A minibinder for a bacterial DUF1805 domain-containing protein

A surface that mixes hydrocarbon with charge poses a double problem: nonpolar side chains favor burial, while charged ones resist losing their water. The site on this bacterial DUF1805 domain-containing protein is such a surface, with proline, phenylalanine and leucine lying near aspartates and glutamates.

Target sequence: MTNLPIAQQRQLMTPFGPAVGASYEWQGGQYCAIHTTNGVVGCGIYDLNCANEFGMAFAIAKGTPEHPLRQPEDLLEAKIVGVSTKASEFGIKIGMSGLDALEKLMVRGS

Starting binder, 67 residues: VISKFEVKAAYQFAALPEVQQMMQKMLAAAEAIDAAGEPKDSGESKRERKSMKKILRFFMRKGREQQ

The predicted pose of the binder on its target:
């Protein structure tokens, strides 16, 4: 078997209920994301213009050299630096943590 | 899946001083395990513990915001 990239998908239990954590690593890059029924908290590879075109709630988190975003759990304390229009309607704002954004996506009755 | 009422109750519970103390002890214990670097510590176990630490920090902050 050659050194092909490995994608992973797993159930991620958040304080607000179950979500799906996905990660993928390839030559020169990686991504990770936490998918909920209402939207996604993802790393910086995601394109907000596309999310807005399709009416999707995406919150984009940024890592640091000390804390890169490689696995879904890395998103929990990462700072949100991009918010699609639909994500802003849930109350997600730049500067929140990933967990703050997940609260907005997953908690009913706000 | 969880309601805003349930979340608020959880944050209010996290605000209790004895609960803050318990969470701080759990966080310190988890940090000590990570710092020790045990050979038996699997990648999956490390991820779960680091996730738990992040969730603990989140609730400690939300609890403090209730005061």
């Amino acid at each position: 078997m050659t050194n092909l990239p490995i994608a992973q998908q797993r159930q991620l239990m958040t304080p607000f209920g179950p979500a799906v954590g996905a990660s993928y690593e390839w030559q020169g890059g990686q991504y990770c994301a936490i998918h909920t029924t209402n939207g996604v908290v993802g790393c910086g590879i995601y394109d907000l213009n596309c999310a807005n075109e399709f009416g999707m709630a995406f919150a984009i988190a940024k890592g640091t050299p000390e804390h890169p975003l490689r696995q879904p759990e890395d998103l929990l304390e990462a700072k949100i630096v991009g918010v699609s229009t639909k994500a802003s309607e849930f109350g997600i704002k730049i500067g929140m943590s990933g967990l703050d954004a997940l609260e907005k996506l997953m908690v009913r009755g706000s | 899946v969880i309601s805003k009422f349930e979340v608020k109750a959880a944050y209010q519970f996290a605000a209790l001083p004895e609960v803050q103390q318990m969470m701080q002890k759990m966080l310190a214990a988890a940090e000590a395990i990570d710092a020790a670097g045990e050979p038996k510590d699997s990648g999956e176990s490390k991820r779960e513990r680091k996730s738990m630490k992040k969730i603990l920090r989140f609730f400690m902050r939300k609890g403090r915001e209730q005061q």

All structures and outcomes here are computed predictions, with no measured affinities behind them. Each design edits the binder and is compared with the parent sequence, the best design up to that point.

1. Ala10 to Met lengthens a helix 1 side chain that has no stable contact with the target. The edit is predicted to be advantageous and enters the parent sequence. Methionine just grazes target Pro15, so its reach may help cover that nonpolar ring, though so light a contact is a thin explanation.

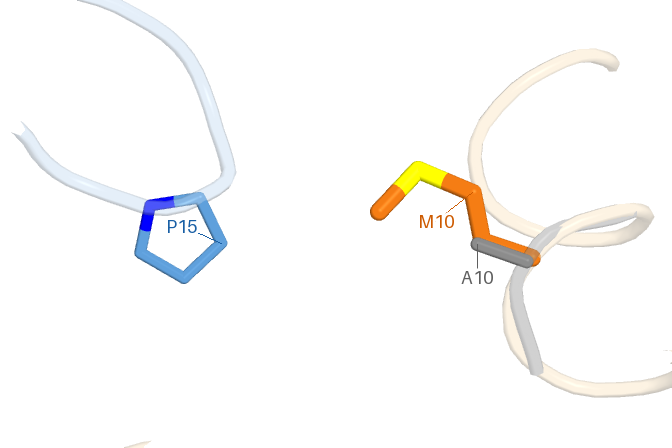
Ala10 to Met beside target Pro15, with the old side chain gray, the new one orange and target residues blue. Only one of the repeated predictions is pictured each time, with dashes for its possible hydrogen bonds; the text goes by what most predictions agree on, which may be fewer bonds.

2. Phe58 to Pro replaces a helix 3 ring that rests on target Phe16, Leu99 and Asp100. Computed binding goes down sharply, and phenylalanine stays. The variant cannot be placed reliably on the target. Proline removes the aromatic surface and lacks the amide hydrogen a helix needs, and either loss could be responsible.

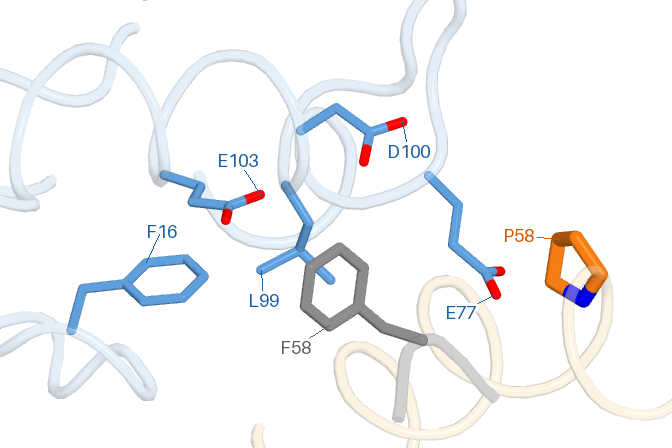
Phe58 to Pro, laid onto the parent's pose, near target Phe16, Leu99 and Asp100.

3. Arg61 to Met alters a helix 3 residue that forms a salt bridge with target Asp100. The design ranks lower and is set aside. Methionine finds no lasting partner, suggesting that a long side chain needs positive charge to be useful here.

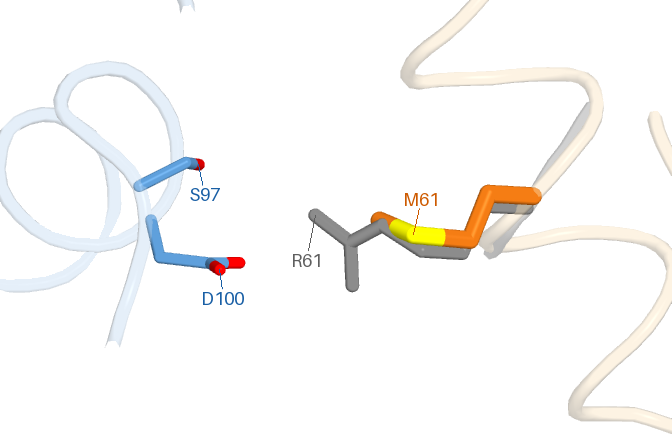
Arg61 to Met near target Ser97 and Asp100.

4. Ser3 to Met accompanies Lys54 to Phe. Ser3, in the opening loop, brushes target Val107 and Arg108. Lys54, in helix 3, hydrogen-bonds to the target's Glu73 backbone, pairs with its Asp74 and lies against its Leu76 and Glu77. The design greatly underperforms in silico, and neither edit is kept. Met3 reaches target Ser110, while Phe54 contacts target Leu76, Glu77, Ser97 and Leu99. The lysine's polar bonds vanish, as does the salt bridge from binder Arg57 to target Glu77. Leaving these acids unpaired may be costly, but neither edit can be blamed alone.

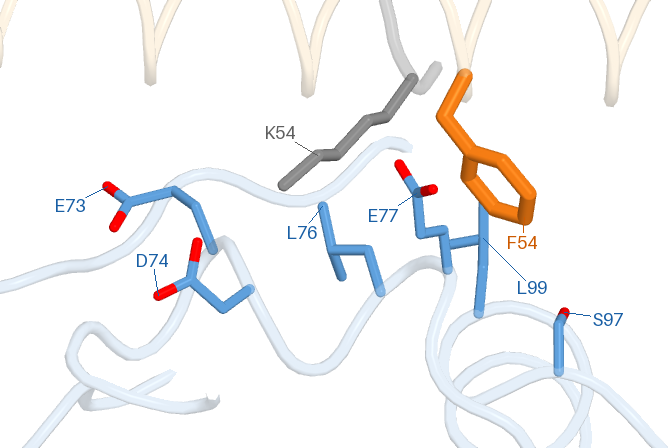
Lys54 to Phe among target Glu73, Asp74, Leu76, Glu77, Ser97 and Leu99.

5. Phe59 to Leu shrinks a helix 3 side chain lying against target Pro15. Predicted affinity increases, and Leu59 is carried forward. Leucine only skims Pro15, but binder Met10 now settles onto target Pro15 and Phe16, and binder Lys50 pairs with target Asp74. The smaller residue probably lets other parts of the binder seat more closely.

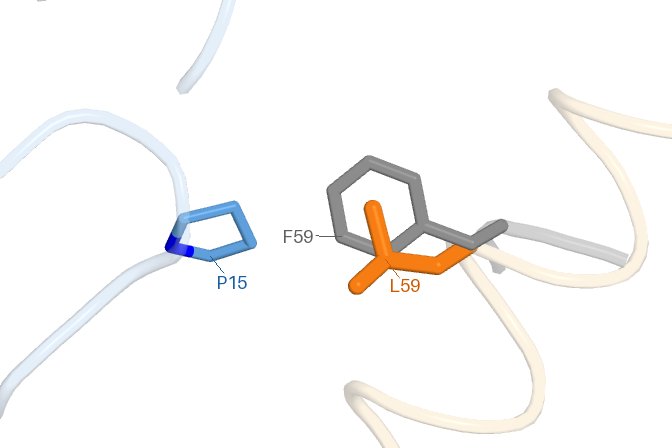
Phe59 to Leu beside target Pro15.

6. Lys54 to Tyr replaces the lysine that bonds to target Glu73 and Asp74 and leans on target Leu76 and Glu77. The edit is predicted to be tolerated, without gain, so the parent sequence stands. Tyrosine lies against Glu73, Leu76 and Glu77 without the polar bonds, which therefore seem replaceable. An aromatic ring here is apparently not harmful in itself.

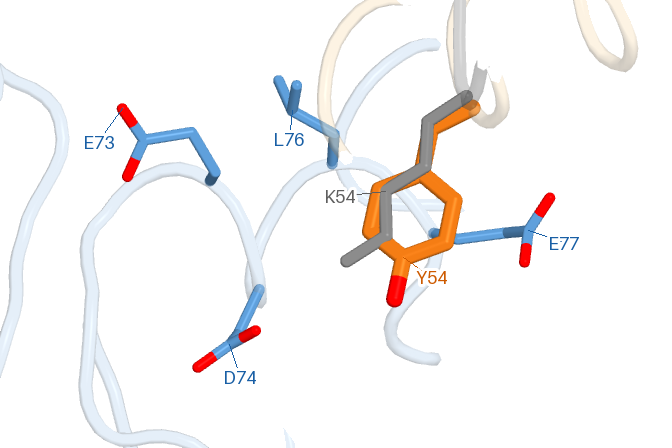
Lys54 to Tyr with target Glu73, Asp74, Leu76 and Glu77.

7. Ile2 to Tyr is paired with Ile55 to Val. Loop residue Ile2 touches target Phe16 and Val107 and shares a backbone hydrogen bond with target Arg108; Ile55, in helix 3, rests on target Pro15. Computed binding goes down, and the pair is dropped. Tyr2 trades Val107 for Pro15, Val55 still reaches Pro15, and binder Lys50 loses its bridge to target Asp74. Altered seating may explain the decline, though the edits cannot be separated.

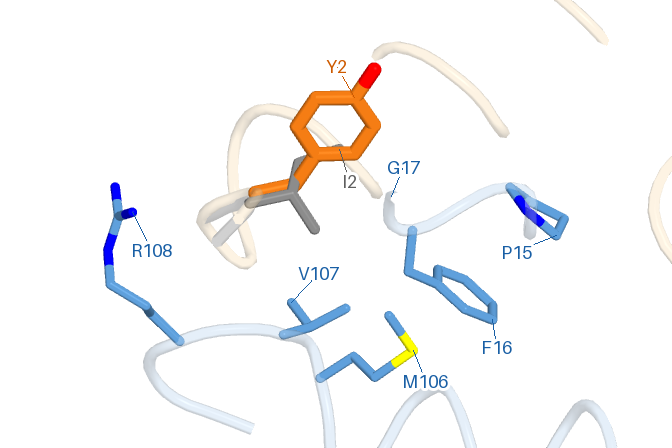
Ile2 to Tyr near target Pro15, Phe16, Val107 and Arg108.

8. Ile2 to Leu moves the branch point of the side chain touching target Phe16 and Val107. The ranking is essentially unchanged, and isoleucine remains. Leucine gives up Val107 but retains Phe16 and the backbone bond to target Arg108, which may be all this position needs.

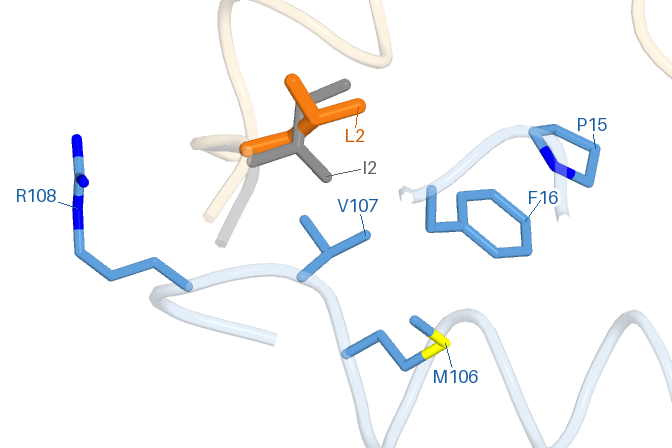
Ile2 to Leu near target Phe16, Val107 and Arg108.

9. Lys54 to Leu and Ile55 to Tyr change neighbors that respectively meet target Glu73, Asp74, Leu76 and Glu77, and target Pro15. Together they are predicted to be severely damaging and are discarded. Leu54 keeps only Leu76 and Glu77. Tyr55 hydrogen-bonds to the target's Met13 backbone and spreads over its Met13, Thr14, Pro15, Leu76 and Leu99. Meanwhile binder Ser51 leaves Glu73, binder Phe58 leaves Pro15, and binder Arg57 loses its salt bridge. The tyrosine may win its contacts by displacing the helix, although leucine could contribute.

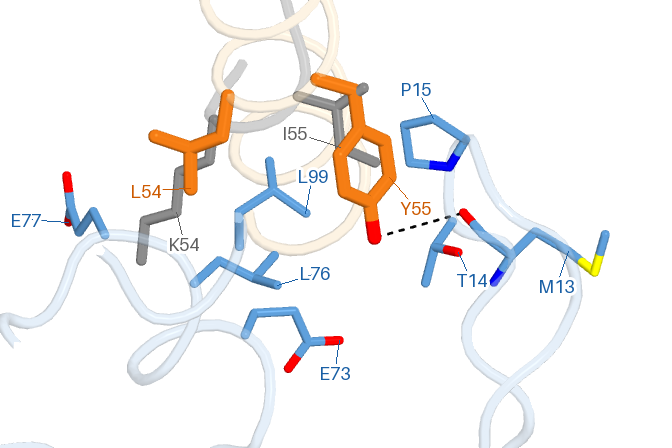
Ile55 to Tyr and Lys54 to Leu among target Met13, Pro15, Leu76, Glu77 and Leu99.

10. Lys62 to Ile replaces a helix 3 residue that forms salt bridges with target Asp100 and Glu103. Predicted affinity decreases steeply, so lysine is retained. No dependable bound arrangement emerges. A branched hydrocarbon plausibly suits these carboxylates much less than a flexible cation does.

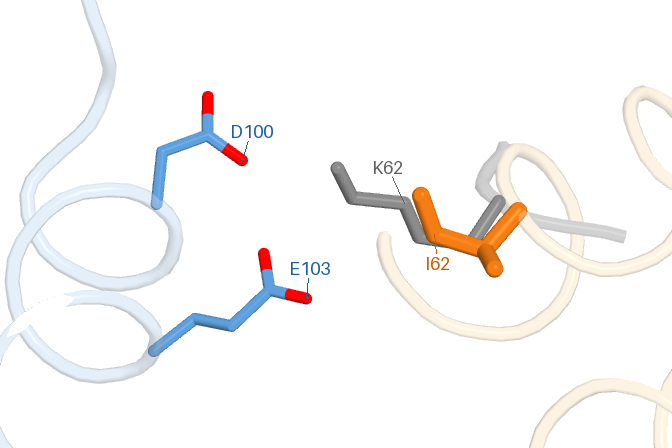
Lys62 to Ile beside target Asp100 and Glu103.

11. Phe58 to Tyr adds a hydroxyl to the ring contacting target Pro15, Phe16, Leu99 and Asp100. Computed binding holds level, and the edit is not adopted. Tyrosine preserves all but the Pro15 contact, probably enough to do the same job. Binder Lys62 loses its salt bridges without evident penalty, so their loss alone cannot explain design 10.

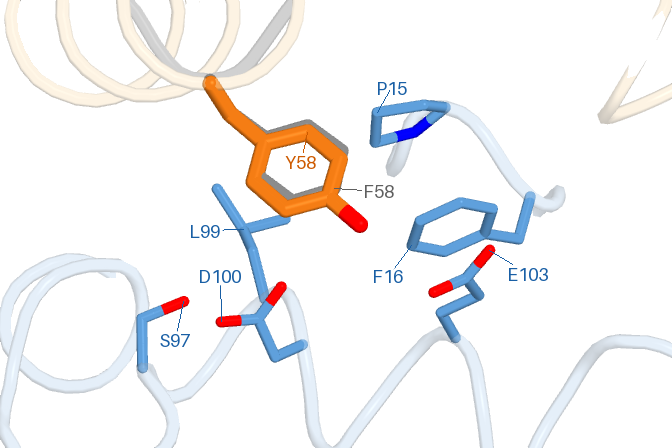
Phe58 to Tyr among target Pro15, Phe16, Leu99 and Asp100.

12. Lys4 to Met changes a helix 1 residue whose backbone hydrogen-bonds to that of target Arg108. The design ranks alongside the parent sequence, which stays. Methionine keeps the bond and adds contact with target Val107 and Ser110, while binder Met10 slips off target Phe16. Gain and loss may cancel.

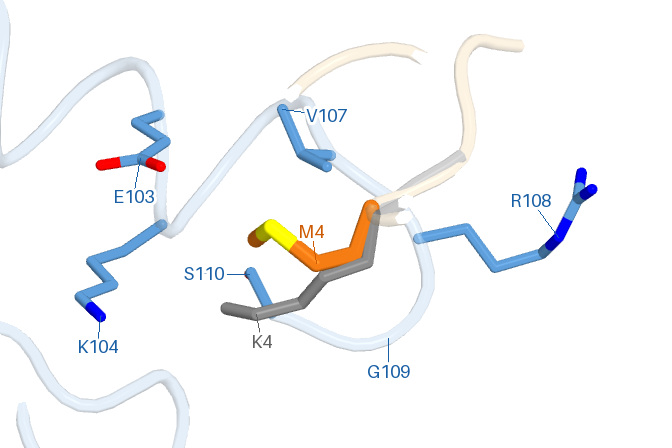
Lys4 to Met near target Val107, Arg108 and Ser110.

13. Phe5 to Gly, at a helix 1 position with no persistent target contact, joins Phe58 to Tyr, at the ring on target Pro15, Phe16, Leu99 and Asp100. The pair is predicted to be tolerated but is not carried forward. Gly5 likewise stays clear of the target, and Tyr58 again gives up only Pro15. The ring at position 5 appears to contribute little.

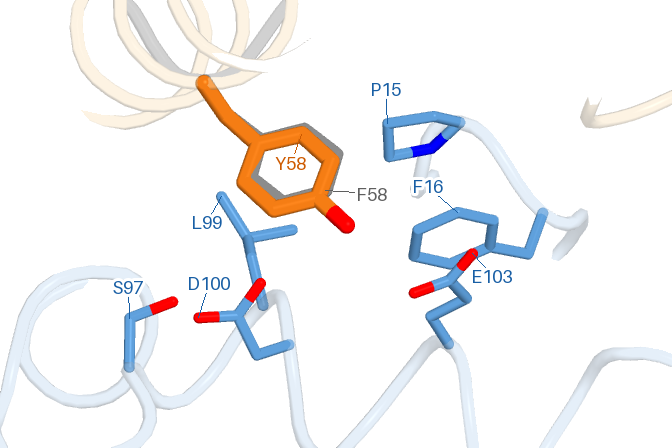
Phe58 to Tyr with target Pro15, Phe16, Leu99, Asp100 and Glu103.

14. Ile2 to Pro comes with Lys54 to Ala. The isoleucine meets target Phe16, Val107 and Arg108, and the lysine meets target Glu73, Asp74, Leu76 and Glu77. This design outperforms the parent sequence in silico and replaces it. Pro2 keeps Phe16 and the Arg108 backbone bond, and Ala54 still touches Leu76 and Glu77. Binder Val7, Lys50 and Arg57 gain close contact with target Phe16, Asp74 and Glu77, respectively. Proline may stiffen the loop while alanine favors the helix and leaves room for its neighbors, but the credit belongs to the pair.

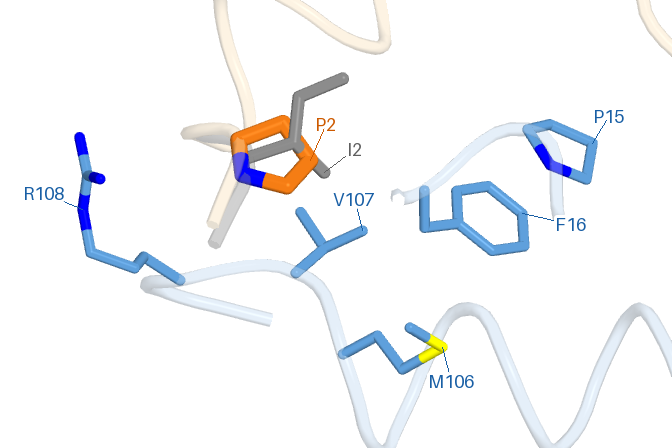
Ile2 to Pro near target Phe16, Val107 and Arg108.

15. Tyr11 to Val and Arg57 to Met alter partners of the target's acids: Tyr11 in helix 1 hydrogen-bonds to target Glu103, and Arg57 in helix 3 pairs with target Glu77. The design ranks far lower and is dropped. Val11 makes no stable contact, Met57 touches Glu77 without offsetting its charge, and binder Pro2 loses its backbone bond to target Arg108. The missing polar interactions are a likely cause, in unknown proportions.

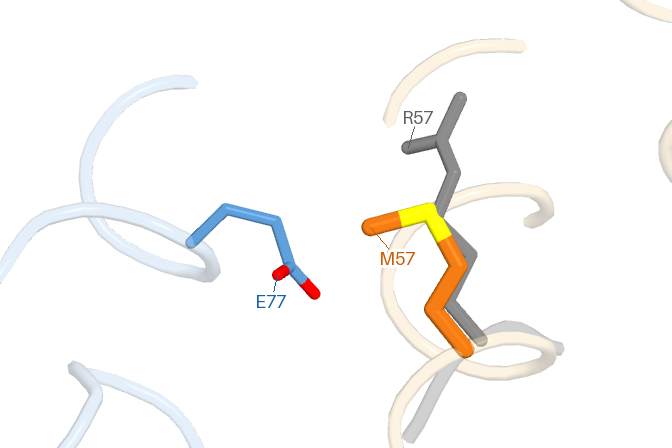
Arg57 to Met beside target Glu77.

16. Lys4 to Met, at a backbone link to target Arg108, is combined with Ala54 to Ile, where alanine rests on target Leu76 and Glu77. Predicted affinity decreases, and neither edit is kept. Met4 adds target Glu103, Val107 and Ser110, and Ile54 keeps alanine's partners, but binder Lys50, Arg57 and Lys62 each lose some contact with target acids. Since Met4 is neutral in design 12, crowding by the branched isoleucine is the likelier cause, though the parent sequence differs.

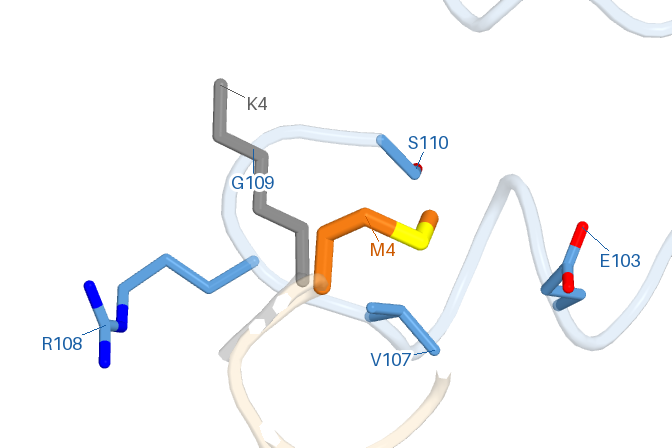
Lys4 to Met with target Glu103, Val107, Arg108 and Ser110.

17. Phe58 to Tyr recurs in the current parent sequence, where the ring still contacts target Pro15, Phe16, Leu99 and Asp100. Computed binding is about the same, and phenylalanine stays. As in design 11, the Pro15 contact and the salt bridges of binder Lys62 disappear. Either aromatic ring seems adequate.

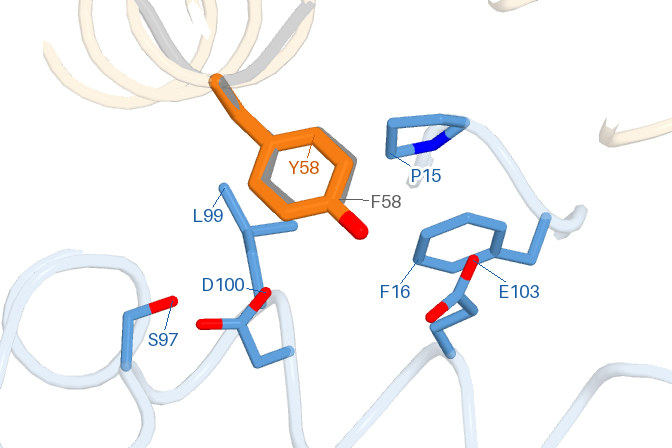
Phe58 to Tyr near target Pro15, Phe16, Leu99 and Asp100.

18. Lys4 to Trp and Val7 to Trp enlarge helix 1 residues, the former bonded to the backbone of target Arg108, the latter nestled against target Phe16 and Val107. The design underperforms heavily in silico and is set aside. Trp4 makes only glancing contact with target Arg108 and Gly109, while Trp7 adds target Pro15. Binder positions 2 and 4 lose their backbone bonds to Arg108, suggesting that the combined bulk pries the chains apart.

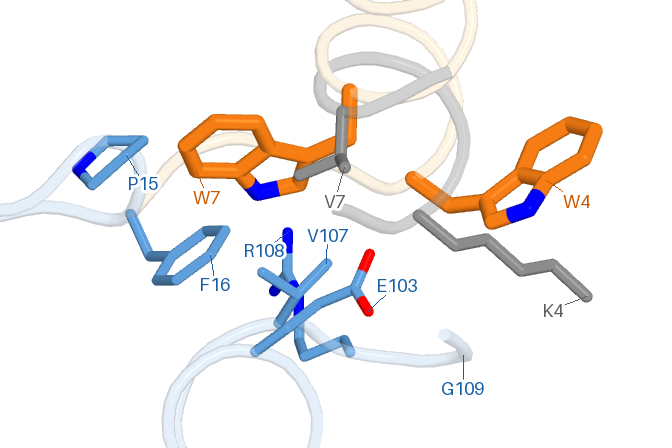
Val7 to Trp and Lys4 to Trp among target Pro15, Phe16, Val107, Arg108 and Gly109.

The best overall is design 14, which carries Ile2 to Pro, Ala10 to Met, Lys54 to Ala and Phe59 to Leu. It ranks far higher than the start, and its interface is predicted with confidence.

Final sequence: VPSKFEVKAMYQFAALPEVQQMMQKMLAAAEAIDAAGEPKDSGESKRERKSMKAILRFLMRKGREQQ

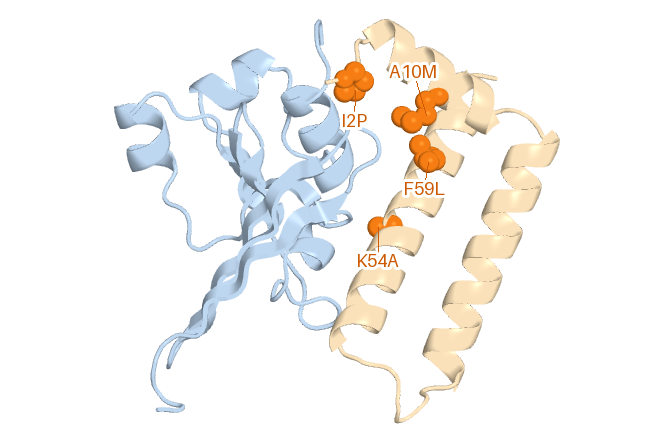
The final complex, with the target pale blue, the binder pale orange and side chains that differ from the start as orange spheres.

The predictions favor a binder that covers the target's nonpolar patch without overfilling it. Binder position 58 calls for phenylalanine or tyrosine against target Phe16 and Leu99. Aliphatic binder residues Val7, Met10 and Ile55 complete the cover of target Pro15, Phe16 and Val107, with leucine preferred to phenylalanine at 59. Binder positions 2 and 4 hold target Arg108 through the backbone and accept some variety of side chain. Proline at 2 with alanine at 54 is the best combination tried.

Around this patch, the predictions favor polar partners for the target's acids: binder Lys50 for Asp74, Arg57 for Glu77, Arg61 for Asp100, Lys62 near Asp100 and Glu103, and Tyr11 for Glu103. Single edits support this most directly at 61 and 62. They disfavor nonpolar replacements there or at 11 and 57 together, proline at 58, tryptophans at 4 and 7 together, and leucine at 54 with tyrosine at 55. In these models, the extra contacts of a larger side chain are a poor trade when neighboring residues lose their own.